Engineer: The target is a Pseudomonas type III secretion needle co-chaperone of the EscE/YscE/SsaE family: MARITYLEDALFADTQGILRRHLLDSLRQAEARVRGQLRQPQPAARFQALEQCANACASAAQVIEILWGRYHSPMQDIRGAR

The starting nanobody is: EVQLVESGGGLVQPGGSLRLSCAASGFIFFIALMSWVRQAPGKGLEWVSYIDFGGISINYADSVKGRFTISRDNSKNTLYLQMNSLRAEDTASYYCARTRYRTLSPDVWGQGTLVTVSS

The predicted pose of the binder on its target:
């Protein structure tokens, strides 16, 4: 059994979704900032690095929403039955 | 690598002030519940204060209320402890700690910074 990471502990304790909202806002702001830079000319290697960073922000936001939903949804099997 | 590095300790006279800093690296600082813990010479650990990610939940031990102020600067990944009206009994090594939300137990510790309050 893998140990619970600090982020997982924090998201598990975040019953009101306050931390989730702050994380998502931060990631979306970071993504928007990086995508703003992508609209400017730059070397191909730098373009690729920035694009990977923007995609990582979006993926991290998705993972956070999925994890939070799993920790705080009442009975995942009941949700699936409805 | 997760790391906490305290600074700002030293020798100070009773009634004086010190500001401790704790520089964090290797983890997402702004999500963390952060705390200060102290250990007087020859004594056990004493929890001093904690602060959550938003600064909404801030708590102090009764022994330091009104004299110490915990704060954080998430843009600098830094935790602070402003210590005013220092007394001899505040003499201790002060540790910065990342603390788990569910248990309020530290899972990462700094090396500590010594504060000596003496005339």
């Amino acid at each position: 059994m893998a140990r619970i990471t600090y982020l997982e502990d924090a998201l598990f304790a975040d019953t009101q979704g306050i931390l989730r909202r702050h994380l998502l806002d931060s990631l979306r702001q970071a993504e928007a900032r990086v995508r703003g830079q992508l609209r400017q000319p730059q070397p191909a290697a730098r373009f690729q690095a920035l694009e990977q960073c923007a995609n990582a922000c979006a993926s991290a936001a998705q993972v956070i929403e999925i994890l939070w939903g799993r920790y705080h949804s009442p009975m995942q099997d009941i949700r699936g039955a409805r | 690598e997760v790391q906490l590095v305290e600074s700002g300790g030293g020798l100070v006279q009773p009634g004086g002030s010190l500001r401790l800093s704790c520089a964090a690296s290797g983890f997402i600082f702004f999500i963390a519940l952060m705390s200060w813990v102290r250990q007087a010479p020859g004594k056990g650990l004493e929890w001093v204060s904690y602060i959550d990610f938003g600064g909404i939940s801030i708590n102090y031990a009764d022994s330091v209320k009104g004299r110490f102020t915990i704060s954080r600067d998430n843009s600098k990944n830094t935790l602070y402890l402003q210590m005013n009206s220092l007394r001899a009994e505040d003499t201790a090594s002060y540790y910065c700690a990342r603390t788990r939300y569910r248990t309020l137990s530290p899972d990462v510790w700094g090396q500590g910074t010594l504060v000596t309050v003496s005339s």

Where does it sit?

Analyst: On a helical patch, numbering each chain sequentially rather than by an antibody scheme. CDR1 and CDR3 surround target Tyr6, CDR3 continues along target Asp9 to Ala13, and CDR1 and CDR2 cover target Ile18, Leu19, His22 and Leu23. Every structure and change in binding here is predicted, not measured.

Engineer: In F30L+R100H, Phe30 starts against target Leu23, while Arg100 contacts target Tyr6 and Asp9 and hydrogen-bonds to the Ile4 backbone. How does it fare?

Analyst: It ranks far worse, with no reliable placement on the target. Both side chains shrink, so lost reach may be responsible.

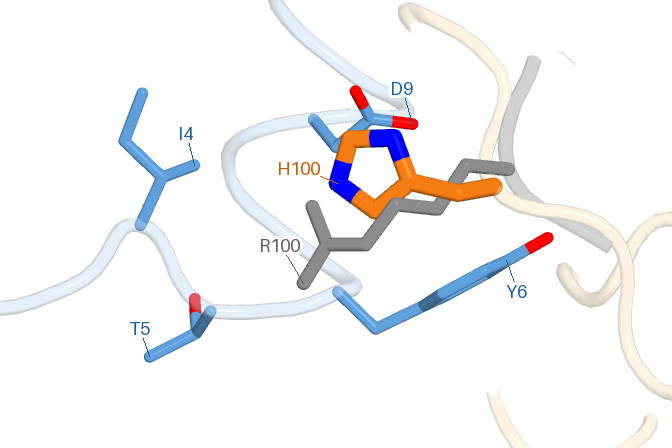
R100H is overlaid on the parent pose near target Ile4, Tyr6 and Asp9, with the old side chain gray, the new orange and the target blue. Throughout, dashed lines are the polar contacts of just the one model drawn; the text counts only contacts that most of the models share.

Engineer: What about F30W+T99V? Besides Phe30 on target Leu23, that changes Thr99, whose backbone bonds to target Tyr6.

Analyst: This candidate ranks better and becomes the parent sequence. Trp30 spans target Leu19, His22 and Leu23, and Val99 keeps the backbone bond. Binder Tyr101 gains contact with Asp9, though Phe53 leaves Ile18 and Arg100 loses its Ile4 bond and close Tyr6 contact. The broader indole plausibly covers more hydrophobic surface, but Val99 may contribute too.

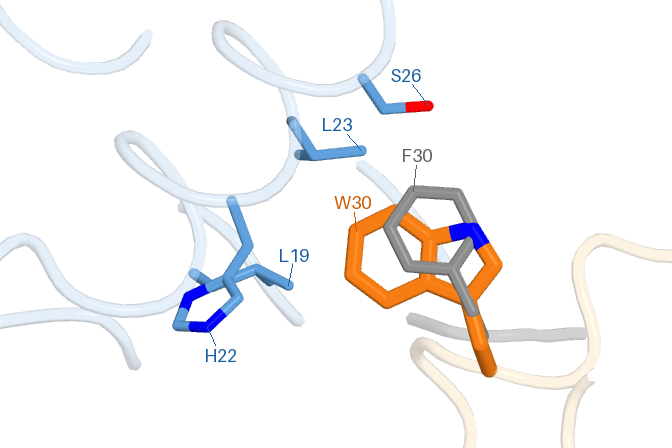
F30W is shown beside target Leu19, His22 and Leu23.

Engineer: Take L33G+R98K+R102K+D107R. At target Tyr6, Leu33 makes a backbone bond, Arg98 rests against it and Asp107 grazes it. Arg102 meets target Asp9 and Phe12.

Analyst: Far worse in rank, and the complex is too uncertain to read. Glycine may loosen CDR1, or the charge reversal may disturb CDR3.

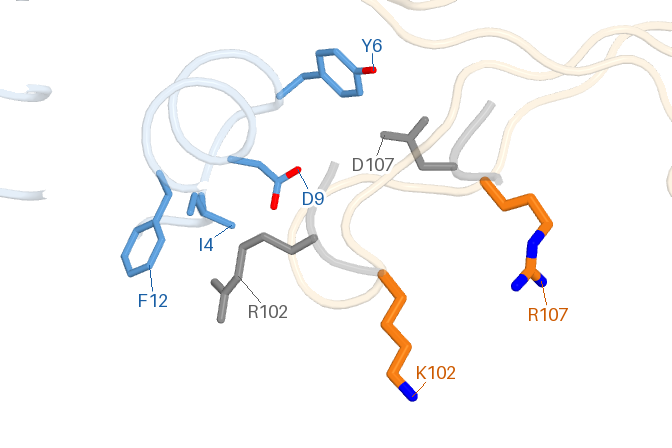
R102K and D107R are overlaid on the parent pose near target Tyr6, Asp9 and Phe12.

Engineer: And D52S+F53W+R102Y? Asp52 has no consistent partner, Phe53 touches target Leu19, and Arg102 lies along target Asp9 and Phe12.

Analyst: That ranks far worse, without a dependable docking position. No contacts are available to explain it, so none of the three can be singled out.

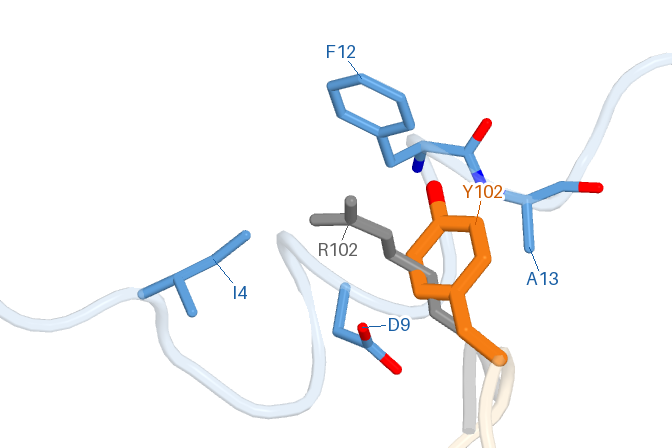
R102Y is overlaid on the parent pose near target Asp9 and Phe12.

Engineer: W30I+D52N+V99T changes the tryptophan on target Leu19, His22 and Leu23, the uninvolved Asp52, and the valine backbone-bonded to target Tyr6. What happens?

Analyst: It ranks worse. Ile30 reaches only Leu23, Asn52 stays unengaged and Thr99 keeps the bond. Binder Ile31, Phe53 and Arg100 pick up contacts while Tyr101 loses one. Narrower coverage at position 30 is a likely cost.

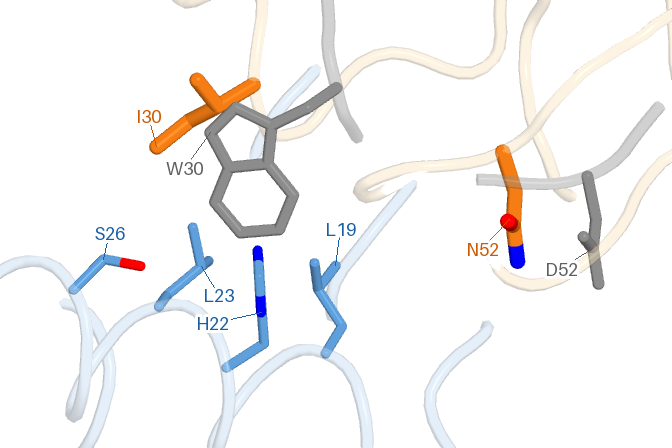
W30I and D52N are shown with target Leu19, His22 and Leu23.

Engineer: Consider F53W+Y101H+L104R. Phe53 touches target Leu19, Tyr101 covers target Tyr6, Asp9, Ala10 and Ala13, and Leu104 has no lasting contact.

Analyst: The trio ranks better and is the new parent sequence. Trp53 extends over target Ile18, Leu19 and His22. His101 gives up Ala13 but keeps the rest, including a backbone bond to Asp9, and Arg104 stays clear. The larger ring at 53 may supply the gain, though it isn't isolated. Its earlier poor showing evidently depended on the accompanying residues.

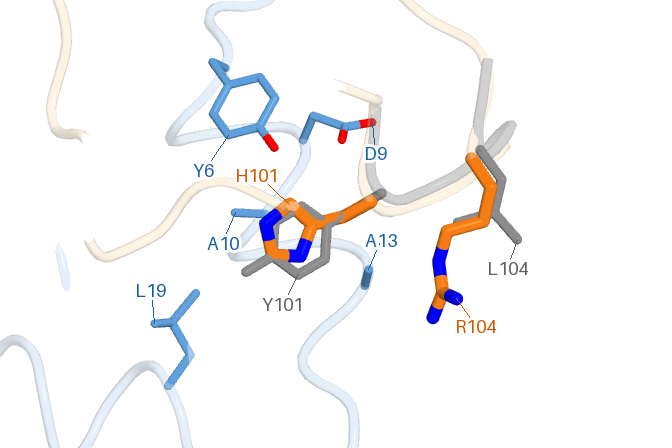
Y101H and L104R are shown with target Tyr6, Asp9, Ala10 and Ala13.

Engineer: How about R98T+R100N? Arg98 leans on target Tyr6, and Arg100 now only brushes target Ile4, Tyr6 and Asp9.

Analyst: The pair ranks far worse, and no convincing complex emerges. Threonine is probably too short to replace arginine against the tyrosine ring, and both mutations remove positive charge near an acidic residue.

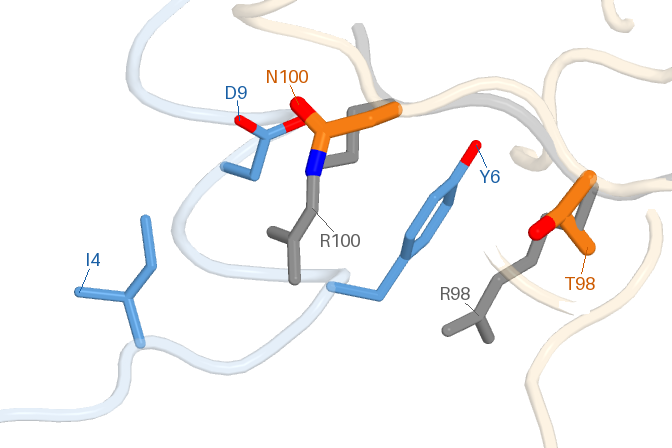
R100N and R98T are overlaid on the parent pose near target Ile4, Tyr6 and Asp9.

Engineer: I31F+A32L+L33D is all in CDR1. Ile31 contacts target Tyr6, Leu7 and Leu19, Ala32 sits against Tyr6, and Leu33 bonds to it through the backbone.

Analyst: This one ranks far worse, its placement unresolved. Two bulkier residues may crowd Tyr6, and aspartate puts a charge where a hydrophobic side chain may support the loop.

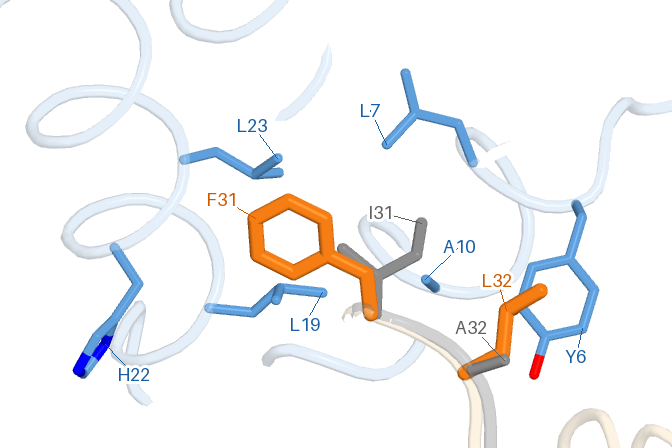
I31F and A32L are overlaid on the parent pose near target Tyr6, Leu7 and Leu19.

Engineer: What of W30F+L33M+R100I? Trp30 covers target Leu19, His22 and Leu23, Leu33 has its bond to target Tyr6, and Arg100 is peripheral.

Analyst: It ranks far worse, though still docked. Phe30 holds only Leu23, which binder Ile31 now also touches. Met33 preserves the bond, and Ile100 skims Tyr6 and Asp9. The smaller ring probably costs something, but contacts alone don't explain so large a drop.

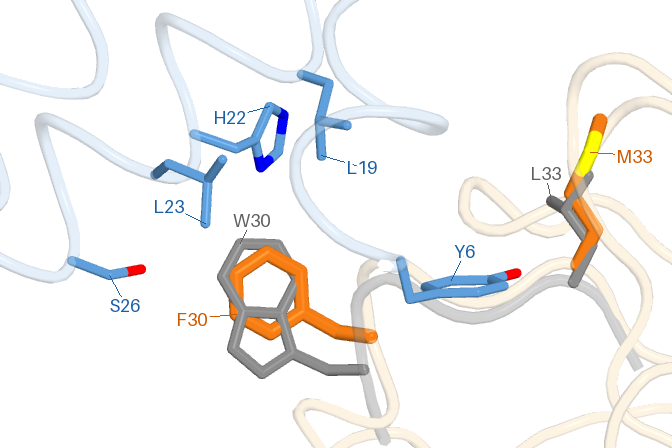
W30F and L33M are shown with target Tyr6, Leu19, His22 and Leu23.

Engineer: In R98K+V99P+H101N, all three old residues engage target Tyr6, and His101 also meets target Asp9 and Ala10. The result?

Analyst: A far worse rank and no trustworthy pose. Proline lacks an amide hydrogen and constrains the backbone, which could disrupt the bond from position 99. Asparagine also removes a ring from 101.

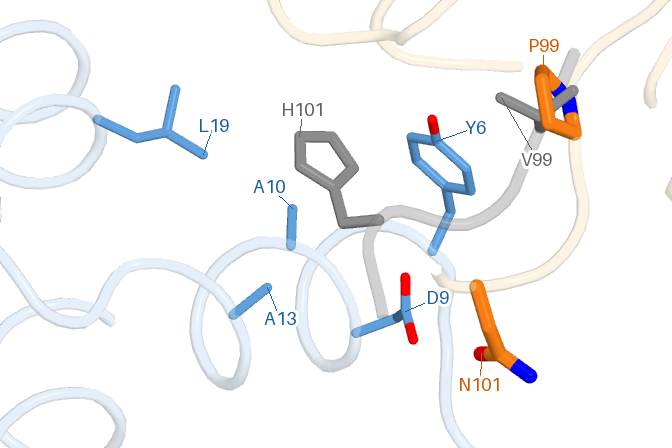
H101N and V99P are overlaid on the parent pose near target Tyr6, Asp9 and Ala10.

Engineer: R98T+V99L+R100K+H101K replaces those same three Tyr6 partners, plus the lightly touching Arg100. Where does it land?

Analyst: It too ranks far worse, with the docking uncertain. Two lysines maintain the positive charge, which suggests this stretch needs particular shapes as well.

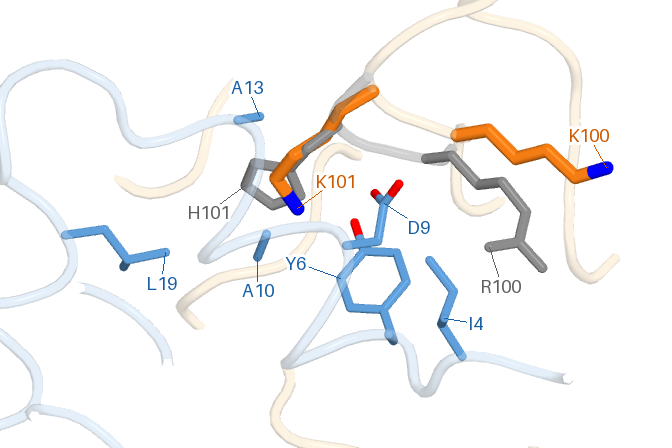
H101K and R100K are overlaid on the parent pose near target Tyr6, Asp9 and Ala10.

Engineer: And A32R+D107E? Ala32 is against target Tyr6, which Asp107 just grazes.

Analyst: The candidate ranks far worse and finds no clear position. Arginine may not fit the space alanine occupies, although the longer acid could also matter.

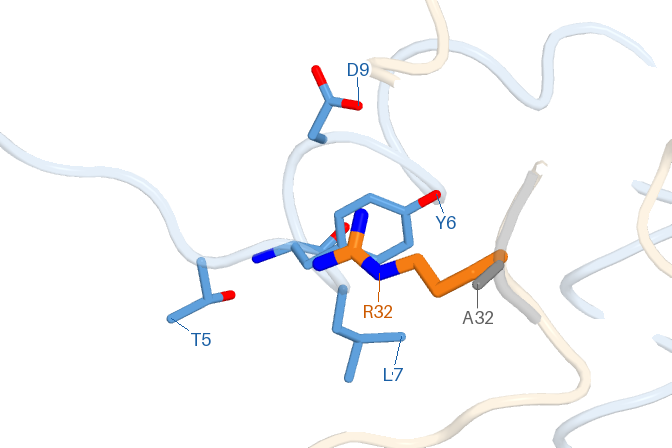
A32R is overlaid on the parent pose near target Tyr6 and Leu7.

Engineer: W30S+R102P+D107Y changes Trp30 on target Leu19, His22 and Leu23, and Asp107 near target Tyr6. It also replaces Arg102, which touches target Phe12 and makes a salt bridge and backbone bond with Asp9.

Analyst: Far worse is how it ranks, with no interpretable interface. Serine sheds the hydrophobic cover, and proline may spoil the backbone bond.

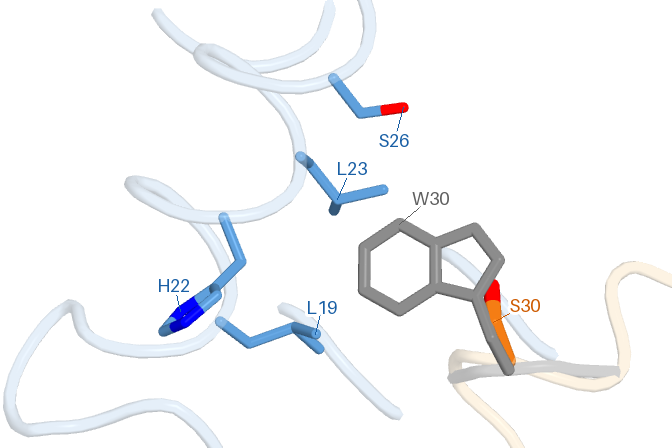
W30S is overlaid on the parent pose near target Leu19, His22 and Leu23.

Engineer: What about W30Y+I31P+R98K+R102E? Between them, the old residues cover target Leu19, His22, Leu23, Tyr6, Leu7, Asp9 and Phe12.

Analyst: It ranks far worse, and the pose is unreliable. Glutamate could repel target Asp9, while proline could reshape CDR1.

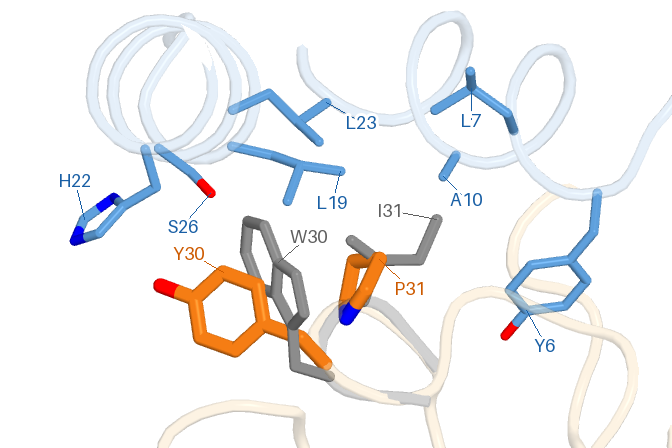
W30Y and I31P are overlaid on the parent pose near target Tyr6, Leu7, Leu19 and Leu23.

Engineer: In I31R+A32G+R98K+H101F, all four old residues touch target Tyr6. Ile31 also reaches target Leu7 and Leu19, and His101 reaches Asp9 and Ala10.

Analyst: This ranks far worse, again lacking a credible complex. A charge between two leucines is a plausible cause. Every candidate replacing binder Arg98 has fared this way, though always with other mutations.

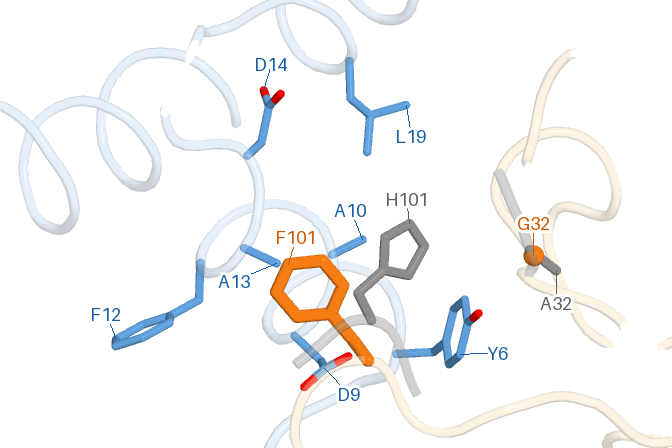
H101F and A32G are overlaid on the parent pose near target Tyr6, Asp9 and Ala10.

Engineer: And A32S+G54L+R102Y+T103S? Ala32 touches target Tyr6, Arg102 holds target Asp9 and Phe12, and Gly54 and Thr103 have no regular partners.

Analyst: It ranks better and takes over as the parent sequence. Ser32 stays against Tyr6, Leu54 brushes target Ile18 and His22, and Ser103 remains free. Tyr102 loses the salt bridge but keeps the backbone bond and Phe12 contact, while binder Trp30 slips off Leu19. Aromatic contact with Phe12 and extra cover from Leu54 may help, but neither is isolated. Tyr102 and Trp53 coexist here, so their earlier poor result may reflect D52S or other differences in background.

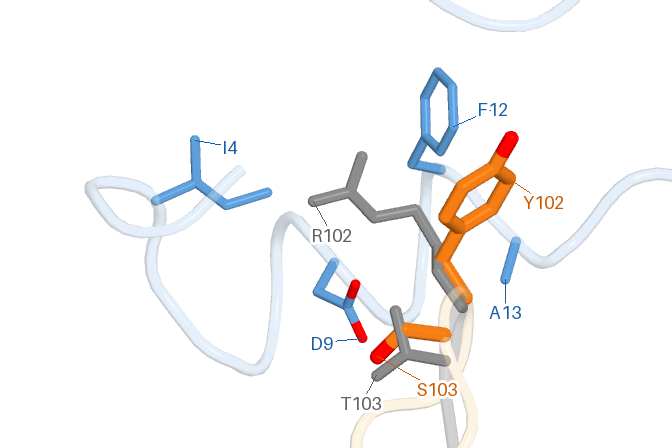
R102Y and T103S are shown with target Asp9, Phe12 and Ala13.

Engineer: Which design is best overall?

Analyst: That one. It ranks far better than the start, with moderate confidence in the predicted interface, and carries F30W+A32S+F53W+G54L+T99V+Y101H+R102Y+T103S+L104R: EVQLVESGGGLVQPGGSLRLSCAASGFIFWISLMSWVRQAPGKGLEWVSYIDWLGISINYADSVKGRFTISRDNSKNTLYLQMNSLRAEDTASYYCARVRHYSRSPDVWGQGTLVTVSS

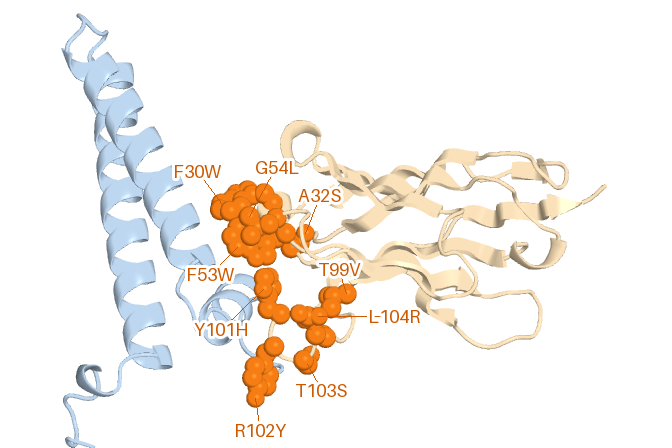
The whole final complex is shown with the target pale blue, the binder pale orange and side chains that differ from the start as orange spheres.

Engineer: So what does this target want from a binder?

Analyst: The predictions favor enclosing target Tyr6 with binder Ile31, a small residue at 32, Arg98 and a ring such as histidine at 101, supported by backbone bonds from Leu33 and Val99. They favor tryptophans at 30 and 53 over target Ile18, Leu19, His22 and Leu23. Target Asp9 takes backbone bonds from 101 and 102, and tyrosine at 102 can meet Phe12 without needing a salt bridge.

They disfavor smaller residues at 30, bulk at 32, charge at 31 or 33, proline in the contacting loops, and replacing Arg98, Arg100 or Asp107. Since the mutations come in groups, each of these preferences is an inference.